Tuning a nanobody against a bacterial four-helix bundle protein

How do you grip a surface that mixes positive charge with oily side chains? The site on this bacterial four-helix bundle protein sets arginines and a lysine among leucines, an isoleucine and aromatic rings, spread over helices and loops. A binder has to displace water from the nonpolar parts without leaving buried charges unpaired.

Target sequence: MGNFKDLKAWQHARKLAILSKGAIACLPESERYALADQWRRAAYSVALNIAEGASRRGIKDFRKYLDIARSSLHEVEAILDLVAALDYFRPEDLAQIHAVRQECARTVYGLLRRLPDGPRQPGR

Starting nanobody: QVQLQESGGGLVQAGGSLRLSCAASGSSIFIYEMGWYRQAPGKQRELVAHSIMLDDINYADSVKGRFTISRDNAKNTVYLQMNSLKPEDTAVYYCNARDLEEDDPDYDYWGQGTQVTVSS

This is the structural model for those sequences.
Amino acid sequence: MGNFKDLKAWQHARKLAILSKGAIACLPESERYALADQWRRAAYSVALNIAEGASRRGIKDFRKYLDIARSSLHEVEAILDLVAALDYFRPEDLAQIHAVRQECARTVYGLLRRLPDGPRQPGR
Amino acid sequence: QVQLQESGGGLVQAGGSLRLSCAASGSSIFIYEMGWYRQAPGKQRELVAHSIMLDDINYADSVKGRFTISRDNAKNTVYLQMNSLKPEDTAVYYCNARDLEEDDPDYDYWGQGTQVTVSS
Repeated sequence: MGNFKDLKAWQHARKLAILSKGAIACLPESERYALADQWRRAAYSVALNIAEGASRRGIKDFRKYLDIARSSLHEVEAILDLVAALDYFRPEDLAQIHAVRQECARTVYGLLRRLPDGPRQPGR
Repeated sequence: QVQLQESGGGLVQAGGSLRLSCAASGSSIFIYEMGWYRQAPGKQRELVAHSIMLDDINYADSVKGRFTISRDNAKNTVYLQMNSLKPEDTAVYYCNARDLEEDDPDYDYWGQGTQVTVSS
């Protein structure tokens, strides 16, 4: 089993979760069990699915969990757009979160592109 | 950044066996495509074997059935078991790590190599 903590994708996802926690704390109380909860779940899902796929799974399972992480990264992107549109944040308040999300997405897509989608050349 | 150090090379008679080791430091081998390459004098470096994780393993046709690549993630080490050695296997053997998250040659790492000499 590998050390998922050495994955750049996981390091970015961890930072995304930490930054998201700080930003979520700034949401109004009316959002506590609505958008704040959805944001928290999406951000945690990125990190936890990268770790799950990497820890005790073969390539096929790793790809499946990376796809879930990719979907959660899209959800975070949509949430960031929504909280800006609802005037909860100025654009500069979200710039670091956007940048970290983008780096996480880049590395997740890199893995998905390079991990074989099935056996390449079976060893004899 | 991963650093790779090969060991286990040497002189062996044809038909014999050797096991090469590639100890990695600085990063877990789990996150890399790990490979063995070899270069005989005056020839181009060629792939011998490579793998991603424990379940994607590929060999050059010239070594299939004789060589086995394996990993020990707990020891952060990749091995090449070489059986039924032939004089044609004489070469410097290099360990290689390719970063799966990056598409940049600066994330493609090599060991210094270990000499394998097979005598008749």

Residues are numbered sequentially along each chain, not by an antibody scheme. None of these binders has been made or tested: structures and binding outcomes alike are computed.

At the start, the nanobody's first binding loop, CDR1, lies by the target's Asp6 and Leu7. CDR2 meets target Ile59 and Pro116, and the acidic CDR3 faces target Lys8, Arg106 and Arg114. Every mutation is in the nanobody, and each mutant is built on and compared with the best design so far, the template.

1. Q: Is this binder improved by Asp56→Ser + Ile57→Arg + Glu102→Asp? A: It appears not; predicted binding worsens. In the template, Asp56 pairs with target Arg120, and Glu102 with target Lys8 and Arg106. Removing one acid and shortening the other may weaken those salt bridges, but the mutant cannot be placed reliably enough to tell.

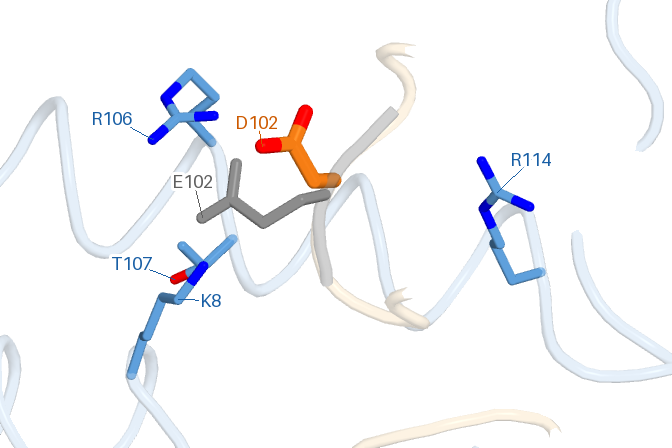
Glu102→Asp, with the old side chain gray, the new one orange, and target residues including Lys8, Arg106 and Arg114 blue. The close-ups each come from a single predicted structure, whose polar contacts are dashed; a bond that most other predictions lack is treated as absent in the text.

2. Q: Could Phe30→Tyr + Ile31→Ser give a tighter hold on the target? A: No, the modelled hold stays similar. Tyr30 lies against target Gly2, Asn3, Asp6 and Leu7, perhaps making up for Ile31's lost packing on the last two. The template is unchanged.

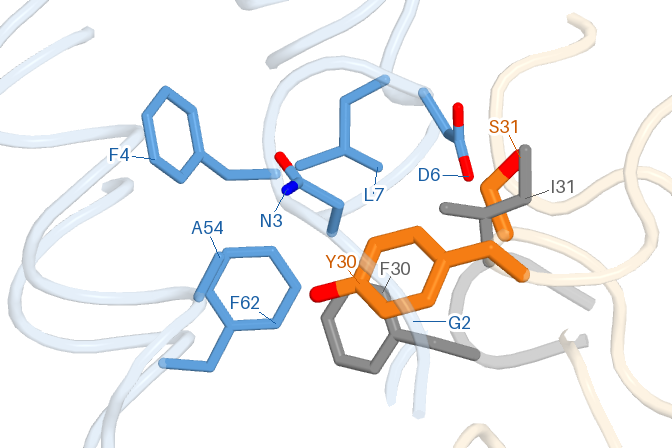
Phe30→Tyr + Ile31→Ser beside target Gly2, Asn3, Asp6 and Leu7.

3. Q: Does Ile31→Ser + Leu54→Phe + Asp56→Tyr make this a weaker binder? A: No, it is predicted to be stronger, and becomes the template. Leu54 has no steady partner, whereas Phe54 nestles against target Ala54, Phe62 and the loop from Arg56 to Ile59. Tyr56 gives up a salt bridge to target Arg120 but keeps the packing on Ile59 and Pro116. The new Phe54 contacts are a plausible cause, though no mutation is isolated.

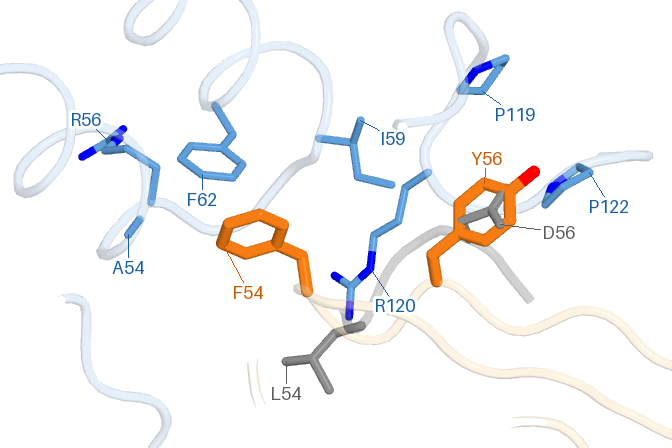
Leu54→Phe + Asp56→Tyr with target Ala54, Ile59, Phe62 and Arg120.

4. Q: Where does Phe30→Trp + Ile57→Thr + Tyr107→Pro land relative to the template? A: On par in the prediction, so it is not kept. Trp30 still touches target Gly2 and Leu7, trading Asn3 and Asp6 for Ala54. The other mutations remove only glancing contacts.

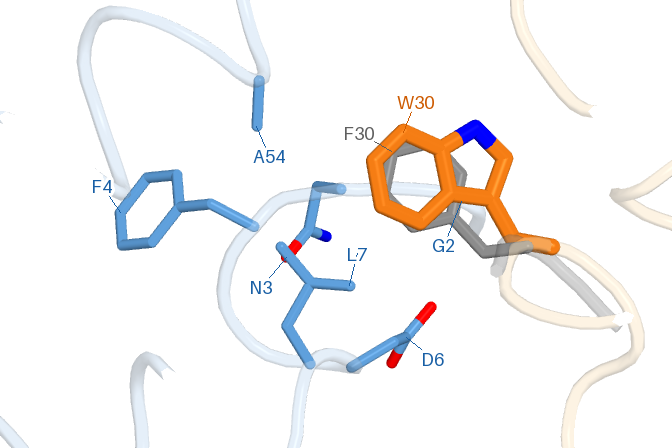
Phe30→Trp near target Gly2, Leu7 and Ala54.

5. Q: Is Arg98→Gly + Asp103→Pro a gain-of-affinity change? A: Yes, predicted affinity improves, and both mutations carry forward. Asp103's salt bridge to target Arg114 gives way to Pro103 resting on target Arg106, Tyr109 and Gly110, with a backbone hydrogen bond to Arg113. Proline may suit the flat spot that a glycine leaves on a helix. The binder's Gly98 only grazes the target but could alter the loop's shape.

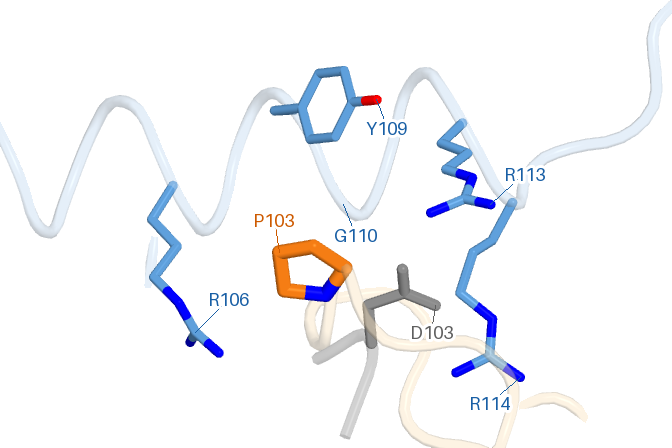
Asp103→Pro with target Arg106, Tyr109, Gly110, Arg113 and Arg114.

6. Q: Is the binder improved by Phe30→Arg + Ser31→Gly + Gly98→Thr? A: It appears not; computed binding worsens sharply, and no trustworthy arrangement emerges. Phe30 normally covers target Gly2, Asn3, Asp6 and Leu7, and a flexible, charged arginine may be a poor substitute, though the other mutations could contribute.

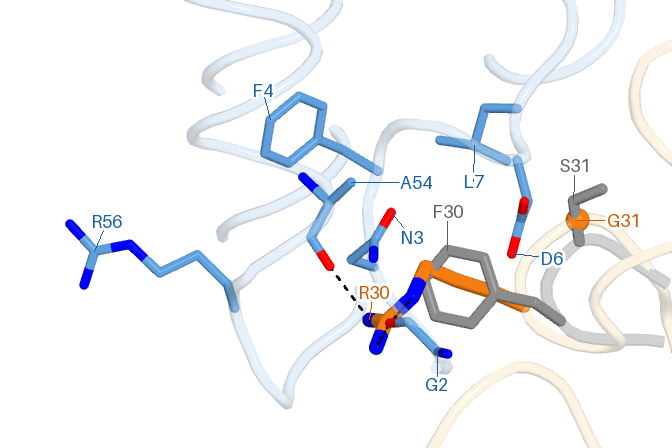
Phe30→Arg + Ser31→Gly near target Gly2, Asp6 and Leu7.

7. Q: Could Ile52→Phe + Phe54→Met tighten the hold? A: No, a looser hold is predicted. Position 52 touches target Pro116 either way. Met54 keeps most of the ring's partners but loses target Arg56. A flat ring may fit that loop better, or the added bulk at 52 may be unwelcome.

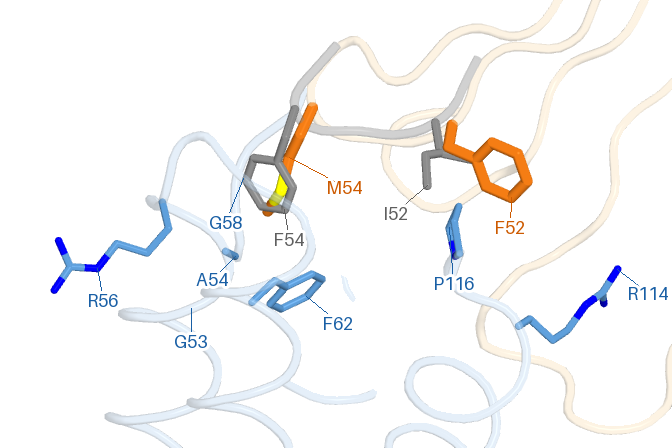
Ile52→Phe + Phe54→Met with target Arg56, Phe62 and Pro116.

8. Q: Does Ser28→Thr + Phe30→Gly weaken the binder? A: Yes, it is predicted to be far weaker. The template's Ser28 hydrogen-bonds to target Asp6, next to the surface Phe30 covers. Deleting the ring probably strips away packing, but the mutant's position is too uncertain to show its contacts.

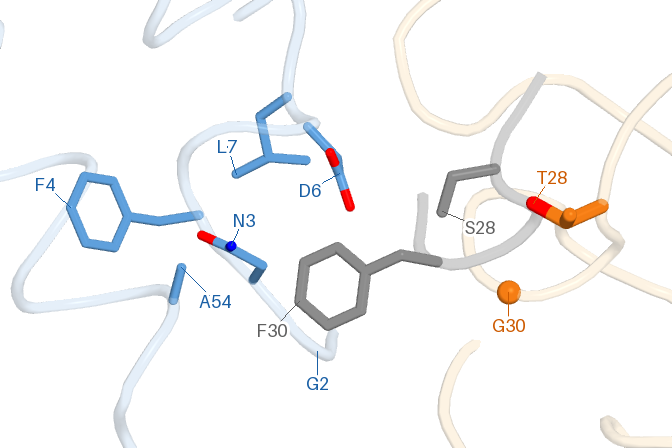
Ser28→Thr + Phe30→Gly beside target Asn3, Asp6 and Leu7.

9. Q: Where does Phe54→Leu + Pro103→Gly land against the template? A: Below it in predicted binding. Leu54 loses steady contact with the patch around target Ile59 and Phe62. Gly103 keeps the backbone bond to target Arg113 but none of proline's packing. Either loss could explain the drop.

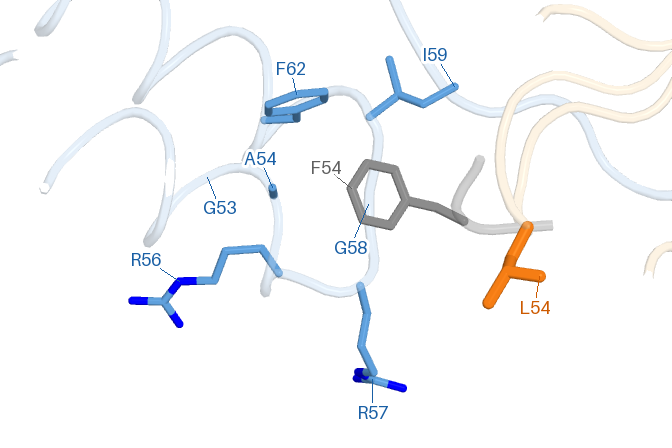
Phe54→Leu with target Ala54, Arg56, Ile59 and Phe62.

10. Q: Does Glu33→Asp + Ile52→Ala + Ile57→Thr bring a gain in affinity? A: Yes, computed affinity improves, making this the new template. The contacts do not explain why: Ala52 touches target Pro116 as isoleucine does, and positions 33 and 57 have no steady partner before or after.

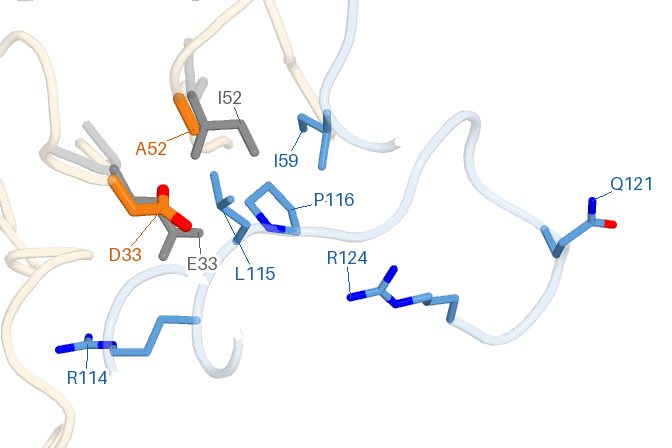
Glu33→Asp + Ile52→Ala near target Ile59, Arg114 and Pro116.

11. Q: Is the binder improved by Ala52→Ile + Tyr56→Asp + Pro103→Asp? A: It appears not; predicted binding worsens with these starting residues restored. Asp56 and Asp103 form salt bridges with target Arg120 and Arg106, but the first loses touch with target Pro116, and the second with Tyr109 and Gly110. Packing may be worth more here than charge pairing.

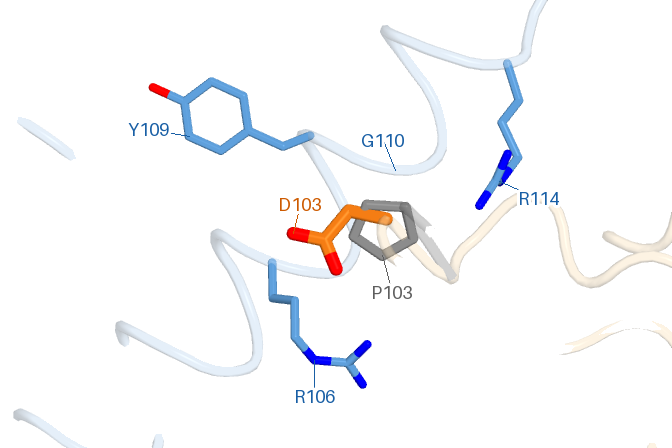
Pro103→Asp with target Arg106, Tyr109 and Gly110.

12. Q: Could Asp99→Gly + Asp104→Gly give a tighter hold? A: No, the modelled hold is far looser. Position 99 keeps its backbone bond to target Arg114 but loses its salt bridge to Lys8. The binder's Pro103 also lets go of target Tyr109, Gly110 and Arg113, suggesting that the added glycines slacken CDR3.

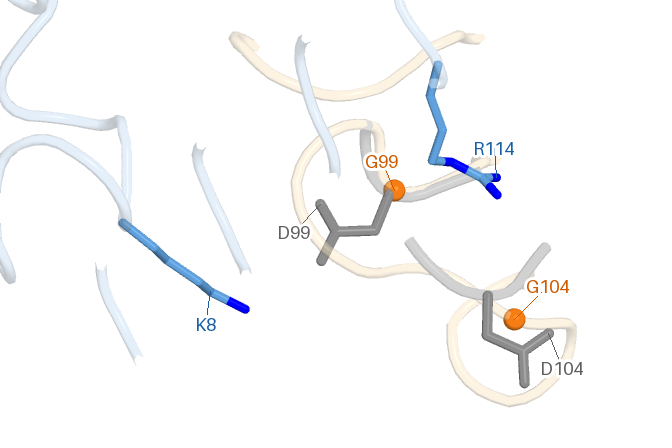
Asp99→Gly + Asp104→Gly beside target Lys8 and Arg114.

13. Q: Does Asn58→Gly + Asp99→Tyr + Pro103→Asp make a weaker binder? A: Yes, much weaker by prediction. Tyr99 cannot form the salt bridge to target Lys8, and Asp103 swaps proline's seat on the helix for a salt bridge to target Arg113. That new pairing seems unable to cover the losses.

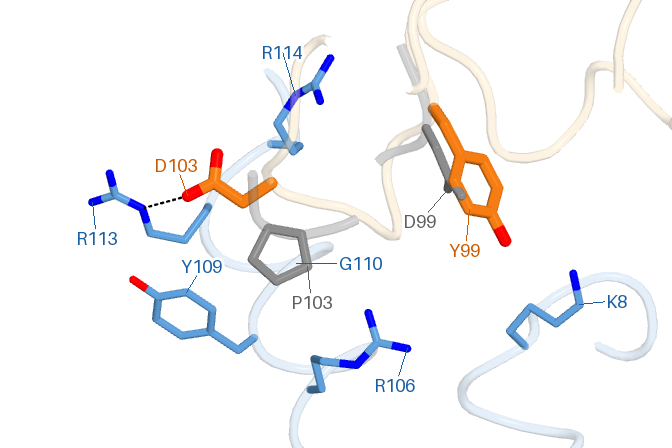
Asp99→Tyr + Pro103→Asp with target Lys8, Tyr109, Arg113 and Arg114.

14. Q: Where does Ala52→Leu + Tyr56→Gly + Asp99→Val land? A: Far below the template in computed binding. Val99 has no steady contact, Gly56 merely brushes target Ile59, and Leu52 moves from target Pro116 to Ile59. The whole nanobody shifts, and its Phe30 loses much of its packing, so the damage looks widespread.

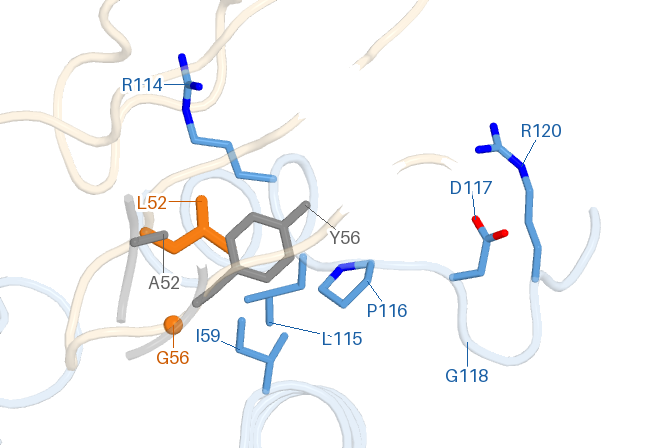
Ala52→Leu + Tyr56→Gly near target Ile59, Pro116 and Arg120.

15. Q: Is Phe30→Leu + Glu101→Tyr a gain-of-affinity change? A: No, predicted affinity falls steeply, with no dependable placement for the mutant. Glu101 sits among target Leu7, Lys8, Thr107 and Leu111 and hydrogen-bonds to the backbone of Lys8 and Ala9. Tyrosine probably cannot copy that fit, and losing the ring at 30 may add to the cost.

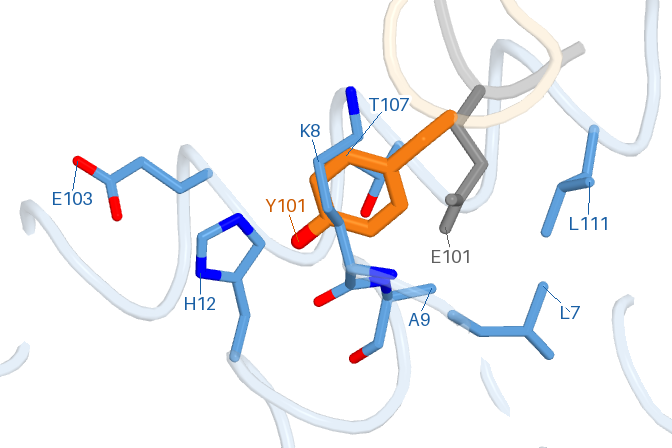
Glu101→Tyr, with the mutant laid onto the template's pose, among target Leu7, Lys8, Ala9 and Leu111.

16. Q: Is the binder improved by Asn58→Leu + Asp99→Tyr + Pro105→Ala? A: It appears not; modelled binding is far worse. Ala105 gains a backbone bond to target Arg114, and Asp104 a salt bridge to target Arg106, yet position 99 again loses its link to target Lys8. That link seems hard to replace, though removing a proline could also loosen the loop.

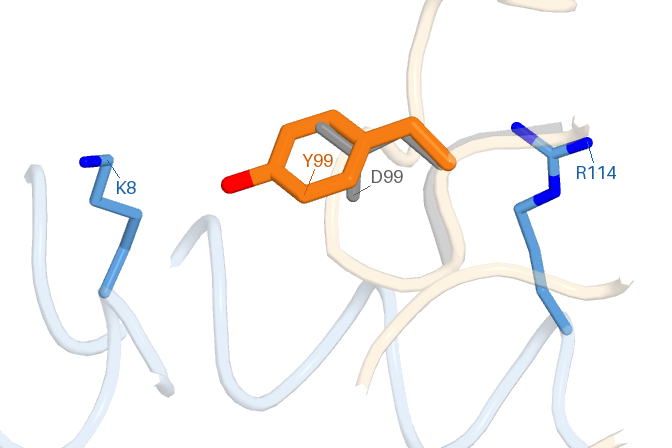
Asp99→Tyr beside target Lys8 and Arg114.

17. Q: Could Asp99→Gly + Leu100→Arg + Asp108→Leu tighten the hold? A: No, a much looser hold is expected. The salt bridges from Asp99 to target Lys8 and from Asp108 to target Arg114 vanish, as does Leu100's packing on target Arg114 and Leu115, and the nanobody shifts. A more positive CDR3 probably suits this basic surface poorly.

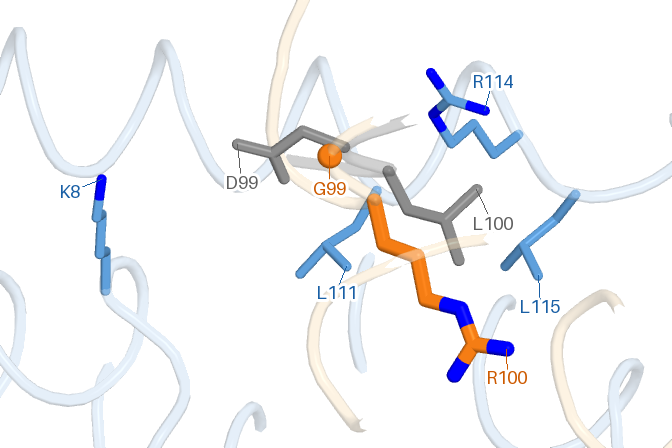
Asp99→Gly + Leu100→Arg with target Lys8, Leu111, Arg114 and Leu115.

18. Q: Does Phe30→His + Tyr56→Glu + Glu101→Tyr weaken the binder? A: Yes, it is predicted to be far weaker, and it docks differently. His30 has no steady partner, Glu56 leaves target Pro116 while staying by Ile59, and Tyr101 lies against target Met1, Asp6 and Leu7, away from Thr107 and Leu111. This again suggests that tyrosine cannot take Glu101's place.

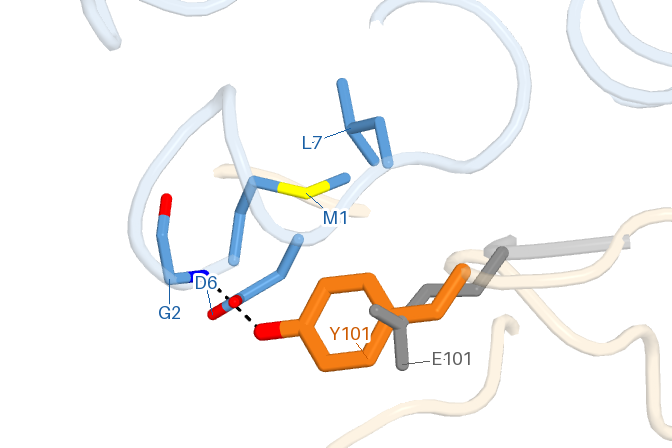
Glu101→Tyr, with the old binder laid onto the new pose, near target Met1, Gly2, Asp6 and Leu7.

The best design is mutant 10, with a confidently modelled interface and far better predicted binding than the start. It carries Ile31→Ser + Glu33→Asp + Ile52→Ala + Leu54→Phe + Asp56→Tyr + Ile57→Thr + Arg98→Gly + Asp103→Pro.

Final sequence: QVQLQESGGGLVQAGGSLRLSCAASGSSIFSYDMGWYRQAPGKQRELVAHSAMFDYTNYADSVKGRFTISRDNAKNTVYLQMNSLKPEDTAVYYCNAGDLEEPDPDYDYWGQGTQVTVSS

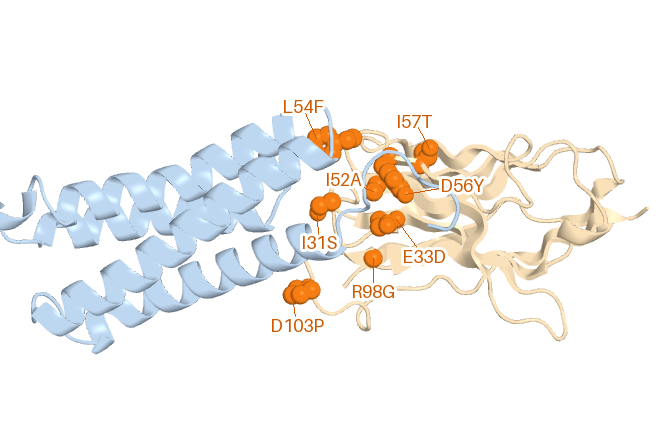
The final complex, with the target pale blue, the binder pale orange and side chains that differ from the start as orange spheres.

What does this target want? Mutations always come in groups here, so each position's role is an inference. In CDR3, the predictions favor precisely placed acids: Asp99 for target Lys8, and Glu101 for the backbone of target Lys8 and Ala9, supported by Glu102 and Asp108 facing target Arg106 and Arg114. Nonpolar side chains complete the loop's grip, with Leu100 by target Leu115 and Pro103 on the target helix at Tyr109 and Gly110.

In the other loops, the predictions favor aromatic rings: Phe54 against target Ile59 and Phe62, Tyr56 against target Ile59 and Pro116, and a ring at 30 by the target's N-terminus, where Phe, Tyr and Trp all appear acceptable. A small alanine suffices at 52.

They argue against removing those rings, replacing Asp99 or Glu101, or returning to acids at 56 and 103 simply because target arginines are near. Despite its positive charge, this site is predicted to prefer a binder that combines well-placed acids with close packing.